An isoleucine on a short helix of the target, a NIPSNAP domain-containing protein, lay against several side chains of a 77-residue minibinder. Around it stretched a hydrophobic surface bordered by charged residues.

Target sequence: MSQYQLRVYTLRSPEALVAYENIWSQHIPGMAKHRITTHGVWTVPAAPGSEEPQLYALVSYRDADDVQERLEAYLSSPEFRADMEGFDISQIVGVAESVLTPTADSPLR

Starting binder: GYKILEQVELKRGVTVARLEDEDGNSWLVVAKGGPLTDELAEELLKTGDVAFVQKSKDKEEAEEAFEILKNNFFKLV

Predicted complex (target, then binder):
């Protein structure tokens, strides 16, 4: 069994989204070193009348692990620091997290 | 060196700080171990023992980054 988390990032512009997509390609192997598995990364275009597109990432943590502890371990890691080098953090205007519990027949569980 | 312009202590001893270097450049730092002093900030940047570091384009960008980190650091990968 795994603990799943949907992460939703709102970016200031389409250009910021492209930059952040590239960061997430590096996050995938880096997070794996900290027992955080990436299952998917998607983009969502900005709503009509908005220029703030989103990036969705679905990750999981082992059942025995503490989610916040694993995330903080990655946030404190040289991998994270290297991934974020050169990226202006003010381009991320919002972050939302949802913890997801798989249903019994879920293909990801 | 560096001068701390503002800082805030979040949970778990994590501090977000906005700094200015001797050339007037703006920086953001996130570090564990509680509130920073100018001397500790310089040591942490020299050794790289920080959770996050960013050199900002200007003061306004650094102020925006500080607010993002203050509000979101524990969610921000």
């Amino acid at each position: 069994m795994s603990q799943y988390q949907l992460r939703v990032y709102t970016l200031r512009s389409p250009e910021a989204l492209v930059a952040y997509e590239n960061i997430w390609s590096q996050h995938i192997p880096g997070m794996a070193k900290h027992r955080i598995t990436t299952h998917g990364v998607w983009t969502v275009p900005a709503a009509p009348g908005s220029e703030e597109p989103q990036l969705y990432a679905l990750v999981s943590y082992r059942d025995a692990d503490d989610v916040q502890e694993r995330l903080e371990a990655y946030l404190s890691s040289p991998e994270f620091r290297a991934d974020m080098e050169g990226f202006d953090i003010s381009q991320i205007v919002g972050v939302a997290e949802s913890v997801l519990t798989p249903t019994a027949d879920s293909p990801l569980r | 060196g560096y001068k701390i312009l503002e800082q805030v202590e979040l949970k778990r001893g994590v501090t977000v700080a906005r700094l200015e270097d001797e050339d007037g450049n703006s920086w953001l730092v996130v570090a564990k171990g509680g509130p920073l002093t100018d001397e500790l900030a310089e040591e942490l940047l020299k050794t790289g023992d920080v959770a996050f570091v960013q050199k900002s384009k200007d003061k306004e960008e650094a102020e925006e980054a500080f607010e993002i980190l203050k509000n979101n650091f524990f969610k921000l990968v």

All structures and binding outcomes here were computed rather than measured. The binder met that isoleucine, target I89, with its fourth strand, second helix and C-terminal loop. Every mutation below was made in the binder, and each design was built on, and compared with, the running best.

The first design carried D49Y, at a loop aspartate with no stable target contact. It ranked far higher and became the running best. The tyrosine made no stable contact either, so direct interactions did not explain the gain. The effect may have been indirect: among other shifts, binder E64, I68 and N72 now engaged target R12, I92 and V95, respectively.

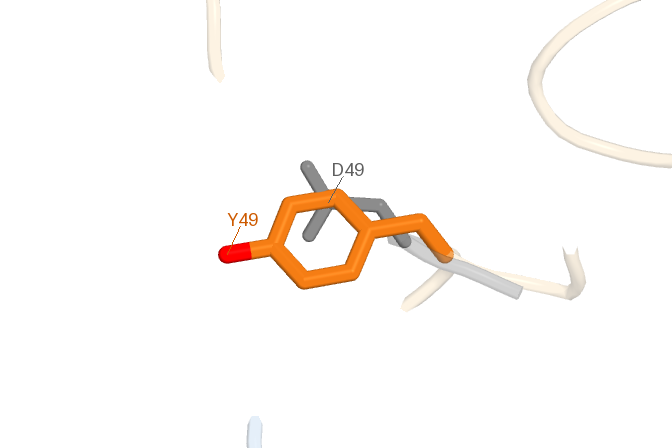
D49Y, with the old side chain gray and the new one orange; target residues, blue in these close-ups, are too distant to appear here. Each close-up shows one of several predicted models, with close polar atoms joined by dashes; the text follows the consensus of the predictions, so the two can differ.

Q54R+E64W changed a strand glutamine that hydrogen-bonded to target D88 and the I89 backbone, and a helix glutamate paired with target R12. The design ranked far lower. It could not be placed reliably on the target, so its contacts were unknown. Losing those polar interactions was a plausible cause, but neither mutation could be singled out.

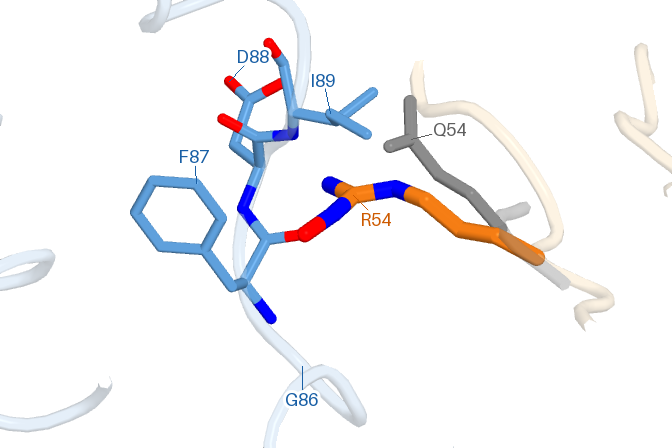
Q54R beside target G86, F87, D88 and I89.

A51I enlarged a fourth-strand alanine that grazed target L75, S76, F80 and R81. The mutation was predicted to be deleterious. Isoleucine rested against target S76, while neighbouring binder V50 lost its packing against target R81, suggesting little room for extra bulk.

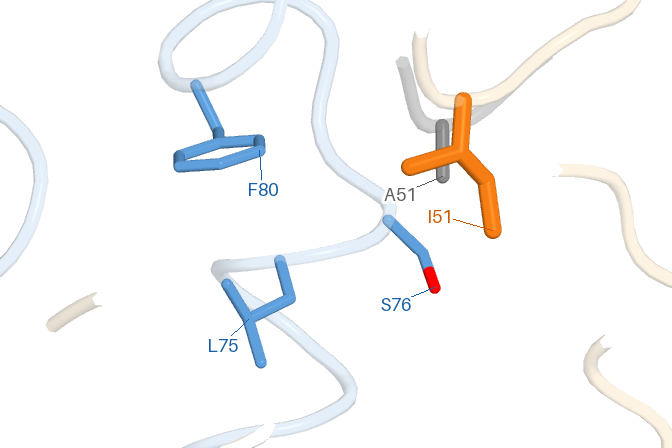
A51I with target L75, S76 and F80.

One position along, F52W replaced a phenylalanine lying against target M84 and I89. This design was predicted to bind far more weakly. Tryptophan kept those partners and added target F80, but binder V50 lost packing against target R81, and binder F74 and K75 lost contacts with target R7. The larger ring probably disturbed how the binder sat.

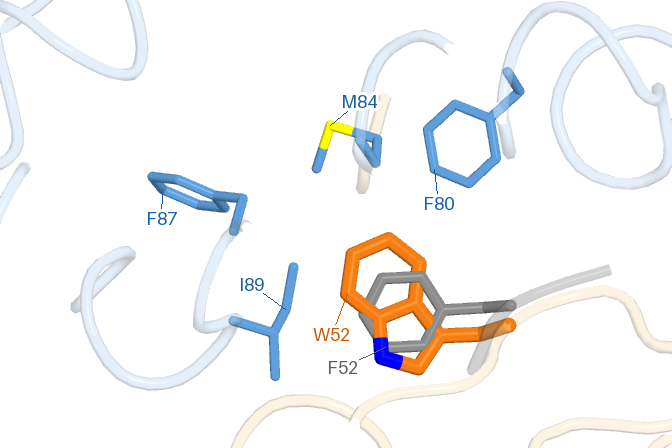
F52W among target F80, M84, F87 and I89.

K32S+E61R altered a third-strand lysine that skimmed target E72 and S76, and a second-helix glutamate lying against the similarly charged target D88. The pair ranked far lower. S32 had no lasting contact, R61 sat near the positive target R12, and binder Q54 lost its hydrogen bond to target D88. One repulsion may have replaced another, though the two mutations were not separated.

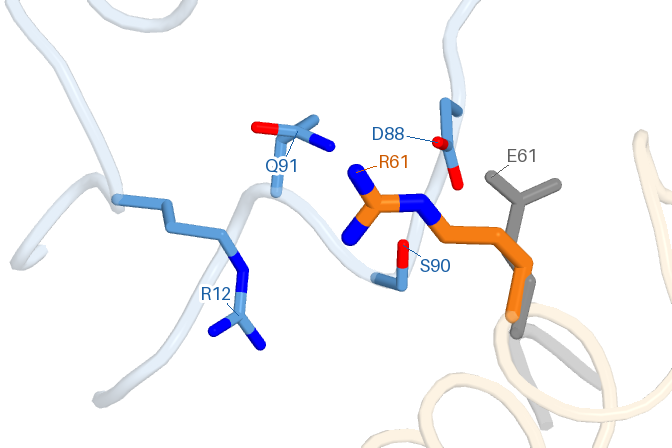
E61R near target R12, D88, S90 and Q91.

V14F changed a second-strand valine that had no consistent contact with the target. It was predicted to be beneficial and joined D49Y in the running best. Phenylalanine lay against target E72, L75 and S76, apparently reaching a helix surface too distant for valine.

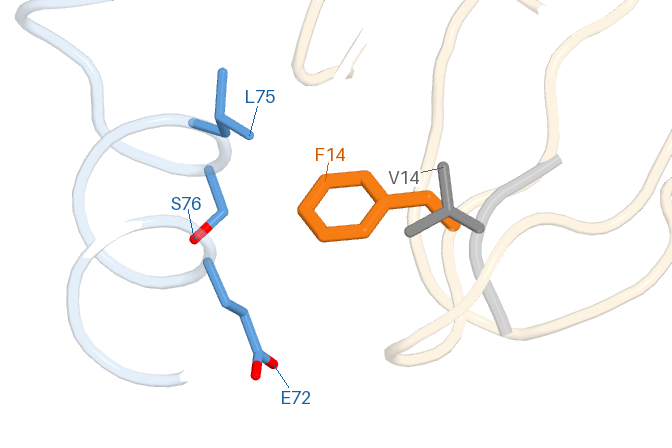
V14F facing target E72, L75 and S76.

At the binder's C terminus, V77M replaced a valine nestled among target H27, M31, L71, Y74, L75 and F80. The design ranked lower. Methionine reached target I36 and added a backbone hydrogen bond to target Y9, but gave up H27, L75 and F80. A compact, branched side chain seemed to fit this pocket better.

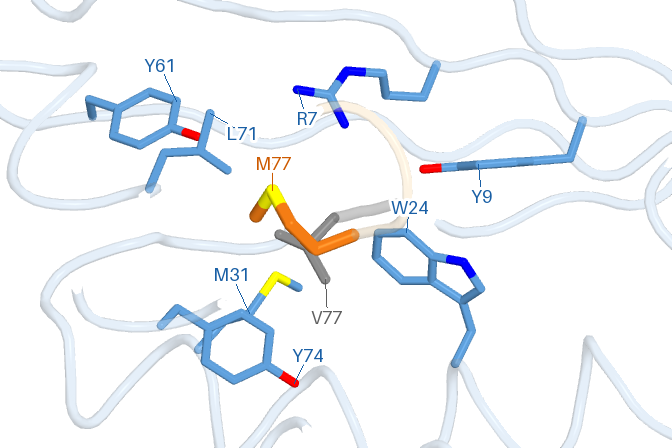
V77M with target R7, Y9, W24, M31, Y61, L71 and Y74.

N72Y put an aromatic ring in place of a second-helix asparagine touching target V95. Predicted binding was much weaker. Tyrosine contacted target Y9, F80, I89 and I92 and hydrogen-bonded to target Y20, while binder K11, E61 and F74 lost contacts. Accommodating the ring may have cost more elsewhere than it gained locally.

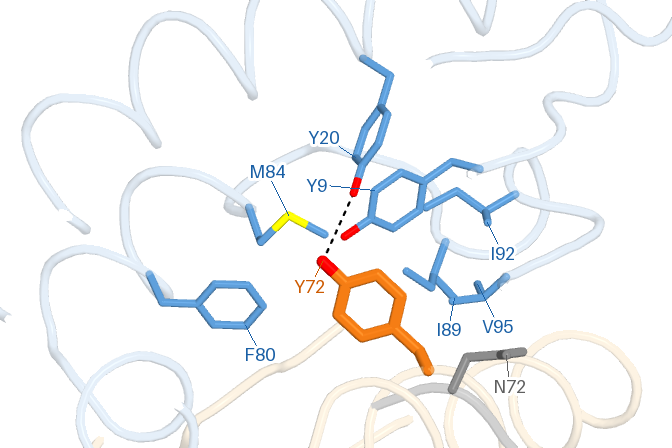
N72Y amid target Y9, Y20, F80, M84, I89, I92 and V95.

E20R+L69A combined changes at a second-strand glutamate without a regular target partner and a helix leucine resting on target I89. The pair was predicted to be neutral and was not kept. R20 likewise found no partner, and A69 only brushed I89. The leucine's contact appeared dispensable, perhaps because other binder residues also covered I89.

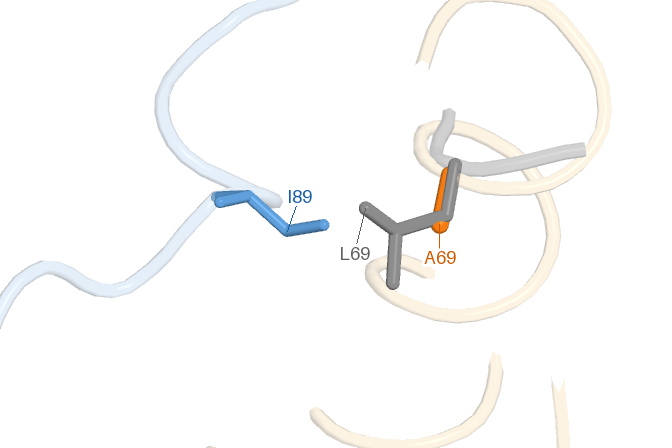
L69A next to target I89.

Q54V changed only the glutamine that hydrogen-bonded to target D88 and the I89 backbone. It was predicted to be strongly deleterious. Valine, whose side chain cannot form hydrogen bonds, merely grazed target F87. Together with the earlier design containing Q54R, this suggested that the site needed glutamine's particular reach and amide group.

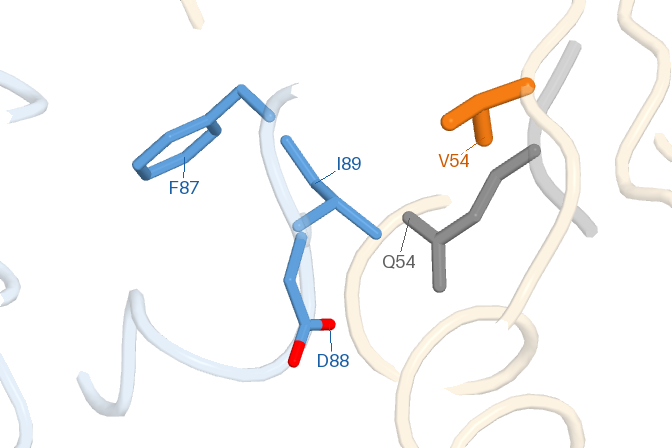
Q54V alongside target F87, D88 and I89.

G48S+F74L involved two binder loops: the glycine's backbone bonded to target R81, while the phenylalanine touched target L75 and made a backbone hydrogen bond to target R7. The design ranked lower. Serine preserved the R81 bond, but leucine made only faint contact with R7 and L75. That pointed toward F74L, without excluding a cost from losing glycine's flexibility.

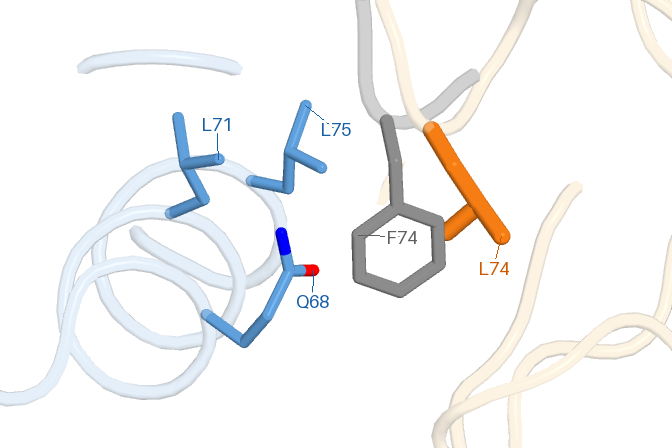
F74L with target Q68, L71 and L75.

V53E placed an acid where a fourth-strand valine lightly touched target R81. The ranking was essentially unchanged, and the running best stood. Glutamate formed a salt bridge with R81, while binder V50 traded its backbone hydrogen bond to that arginine for packing. The exchange, or the cost of stripping water from the charges, may have cancelled any gain.

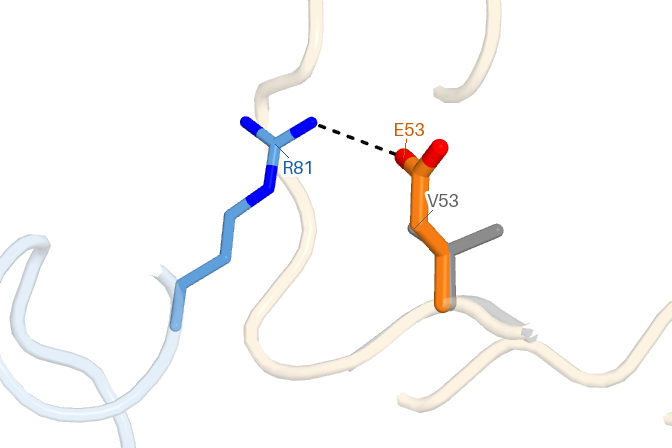
V53E opposite target R81.

V77F returned to the terminal valine in its pocket between target H27, M31, L71, Y74, L75 and F80. The design was predicted to bind more weakly. Phenylalanine lost H27 and F80, and its backbone bonded to target Y9 instead of R7. As with methionine, a larger residue probably could not settle as valine did.

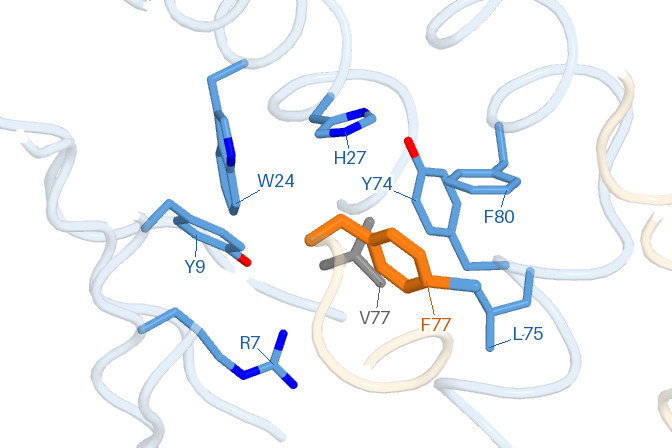
V77F surrounded by target R7, Y9, W24, H27, Y74, L75 and F80.

V50E+F74H changed a loop valine whose backbone bonded to target R81, along with the phenylalanine contacting target R7 and L75. This combination ranked much lower. E50 made a salt bridge with R81, but H74 scarcely reached target Q68, L71 and L75. Both replacements of binder F74 thus loosened its contacts, hinting that a large hydrophobic ring mattered, although neither was tested alone.

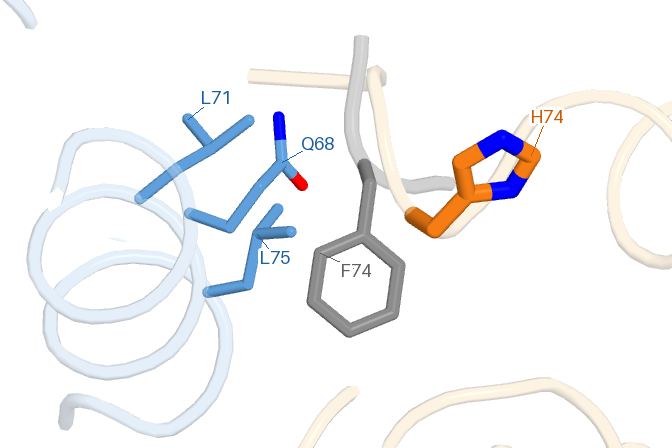
F74H near target Q68, L71 and L75.

A51F+L69A enlarged the alanine bordering target L75, S76, F80 and R81, and shortened the leucine on target I89. The pair was predicted to be deleterious. F51 pressed against S76, and A69 kept only marginal contact with I89. Since L69A had been tolerated alongside E20R, and A51I alone had ranked lower, bulk at position 51 was the likelier cause.

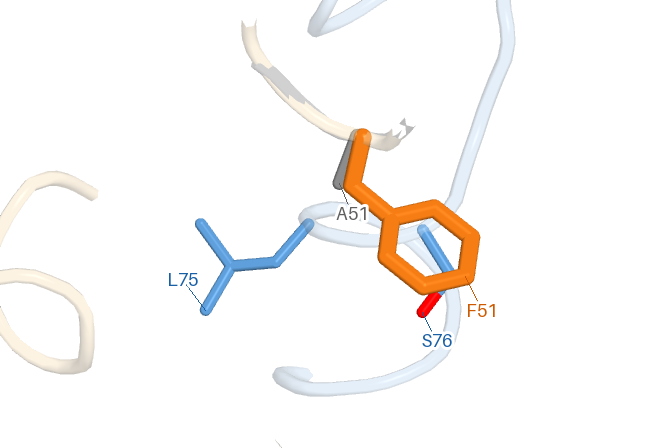
A51F beside target L75 and S76.

E61K+A65G altered the second helix, at the glutamate next to target D88 and an alanine just touching target I89 and S90. The design was predicted to bind more tightly and became the running best. Lysine formed a salt bridge with D88, while glycine kept alanine's light contacts. Turning repulsion into attraction was the likely reason, though a contribution from A65G remained possible. Arginine at position 61 had made no such bridge, so positive charge alone did not guarantee the pairing.

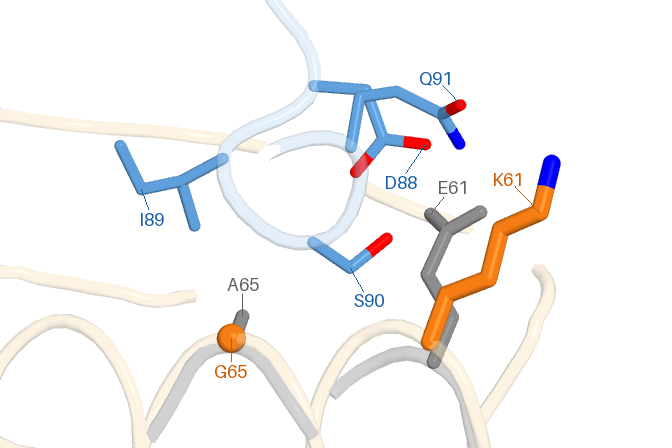
E61K+A65G with target D88, I89, S90 and Q91.

F14H exchanged the phenylalanine covering target E72, L75 and S76 for a smaller, more polar ring. It ranked lower and was not kept. Histidine lost L75 and only skimmed E72 and S76, while binder K11 and K32 lost polar interactions with target Q68 and E72, respectively. Taken with valine, this suggested that the position needed both reach and hydrophobicity.

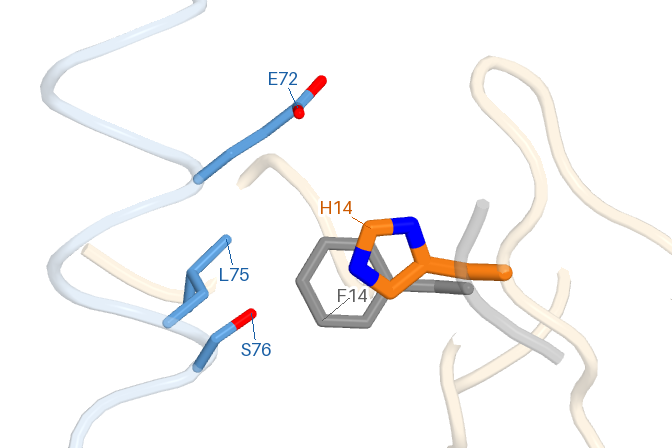
F14H facing target E72, L75 and S76.

The best design overall carried V14F+D49Y+E61K+A65G. It ranked far higher than the start, and its interface was predicted with confidence.

Final binder: GYKILEQVELKRGFTVARLEDEDGNSWLVVAKGGPLTDELAEELLKTGYVAFVQKSKDKEKAEEGFEILKNNFFKLV

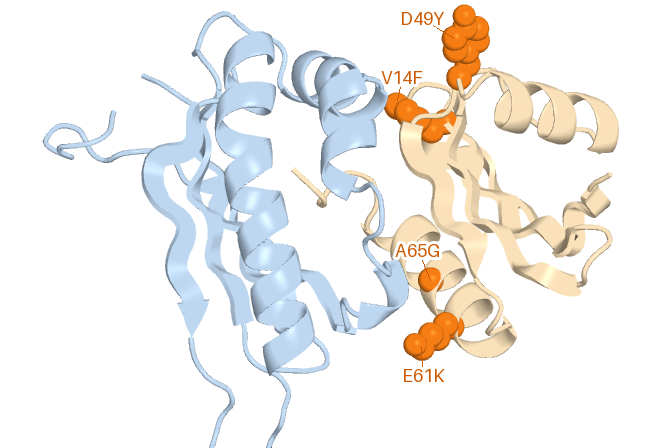
The final complex, with the target pale blue, the binder pale orange and side chains that differ from the start as orange spheres.

Against this target, the predictions favoured hydrophobic side chains of closely matched size: binder F14 on target E72, L75 and S76, binder F52 on target M84 and I89, and a compact V77 in the pocket lined by target M31, L71, Y74 and L75. Binder F74 on target L75 probably belonged in this group too. Around target D88, they favoured a hydrogen-bonding glutamine at binder position 54 and a lysine at 61, the latter tested only with glycine at 65. Tyrosine at binder position 49 was strongly preferred to aspartate, for reasons the contacts left unclear.

The predictions disfavoured extra bulk at binder positions 51, 52, 72 and 77, loss of the amide at 54, and histidine at 14. Designs that added a salt bridge to target R81 ranked no higher, and new contacts were generally a poor bargain when they displaced the existing fit.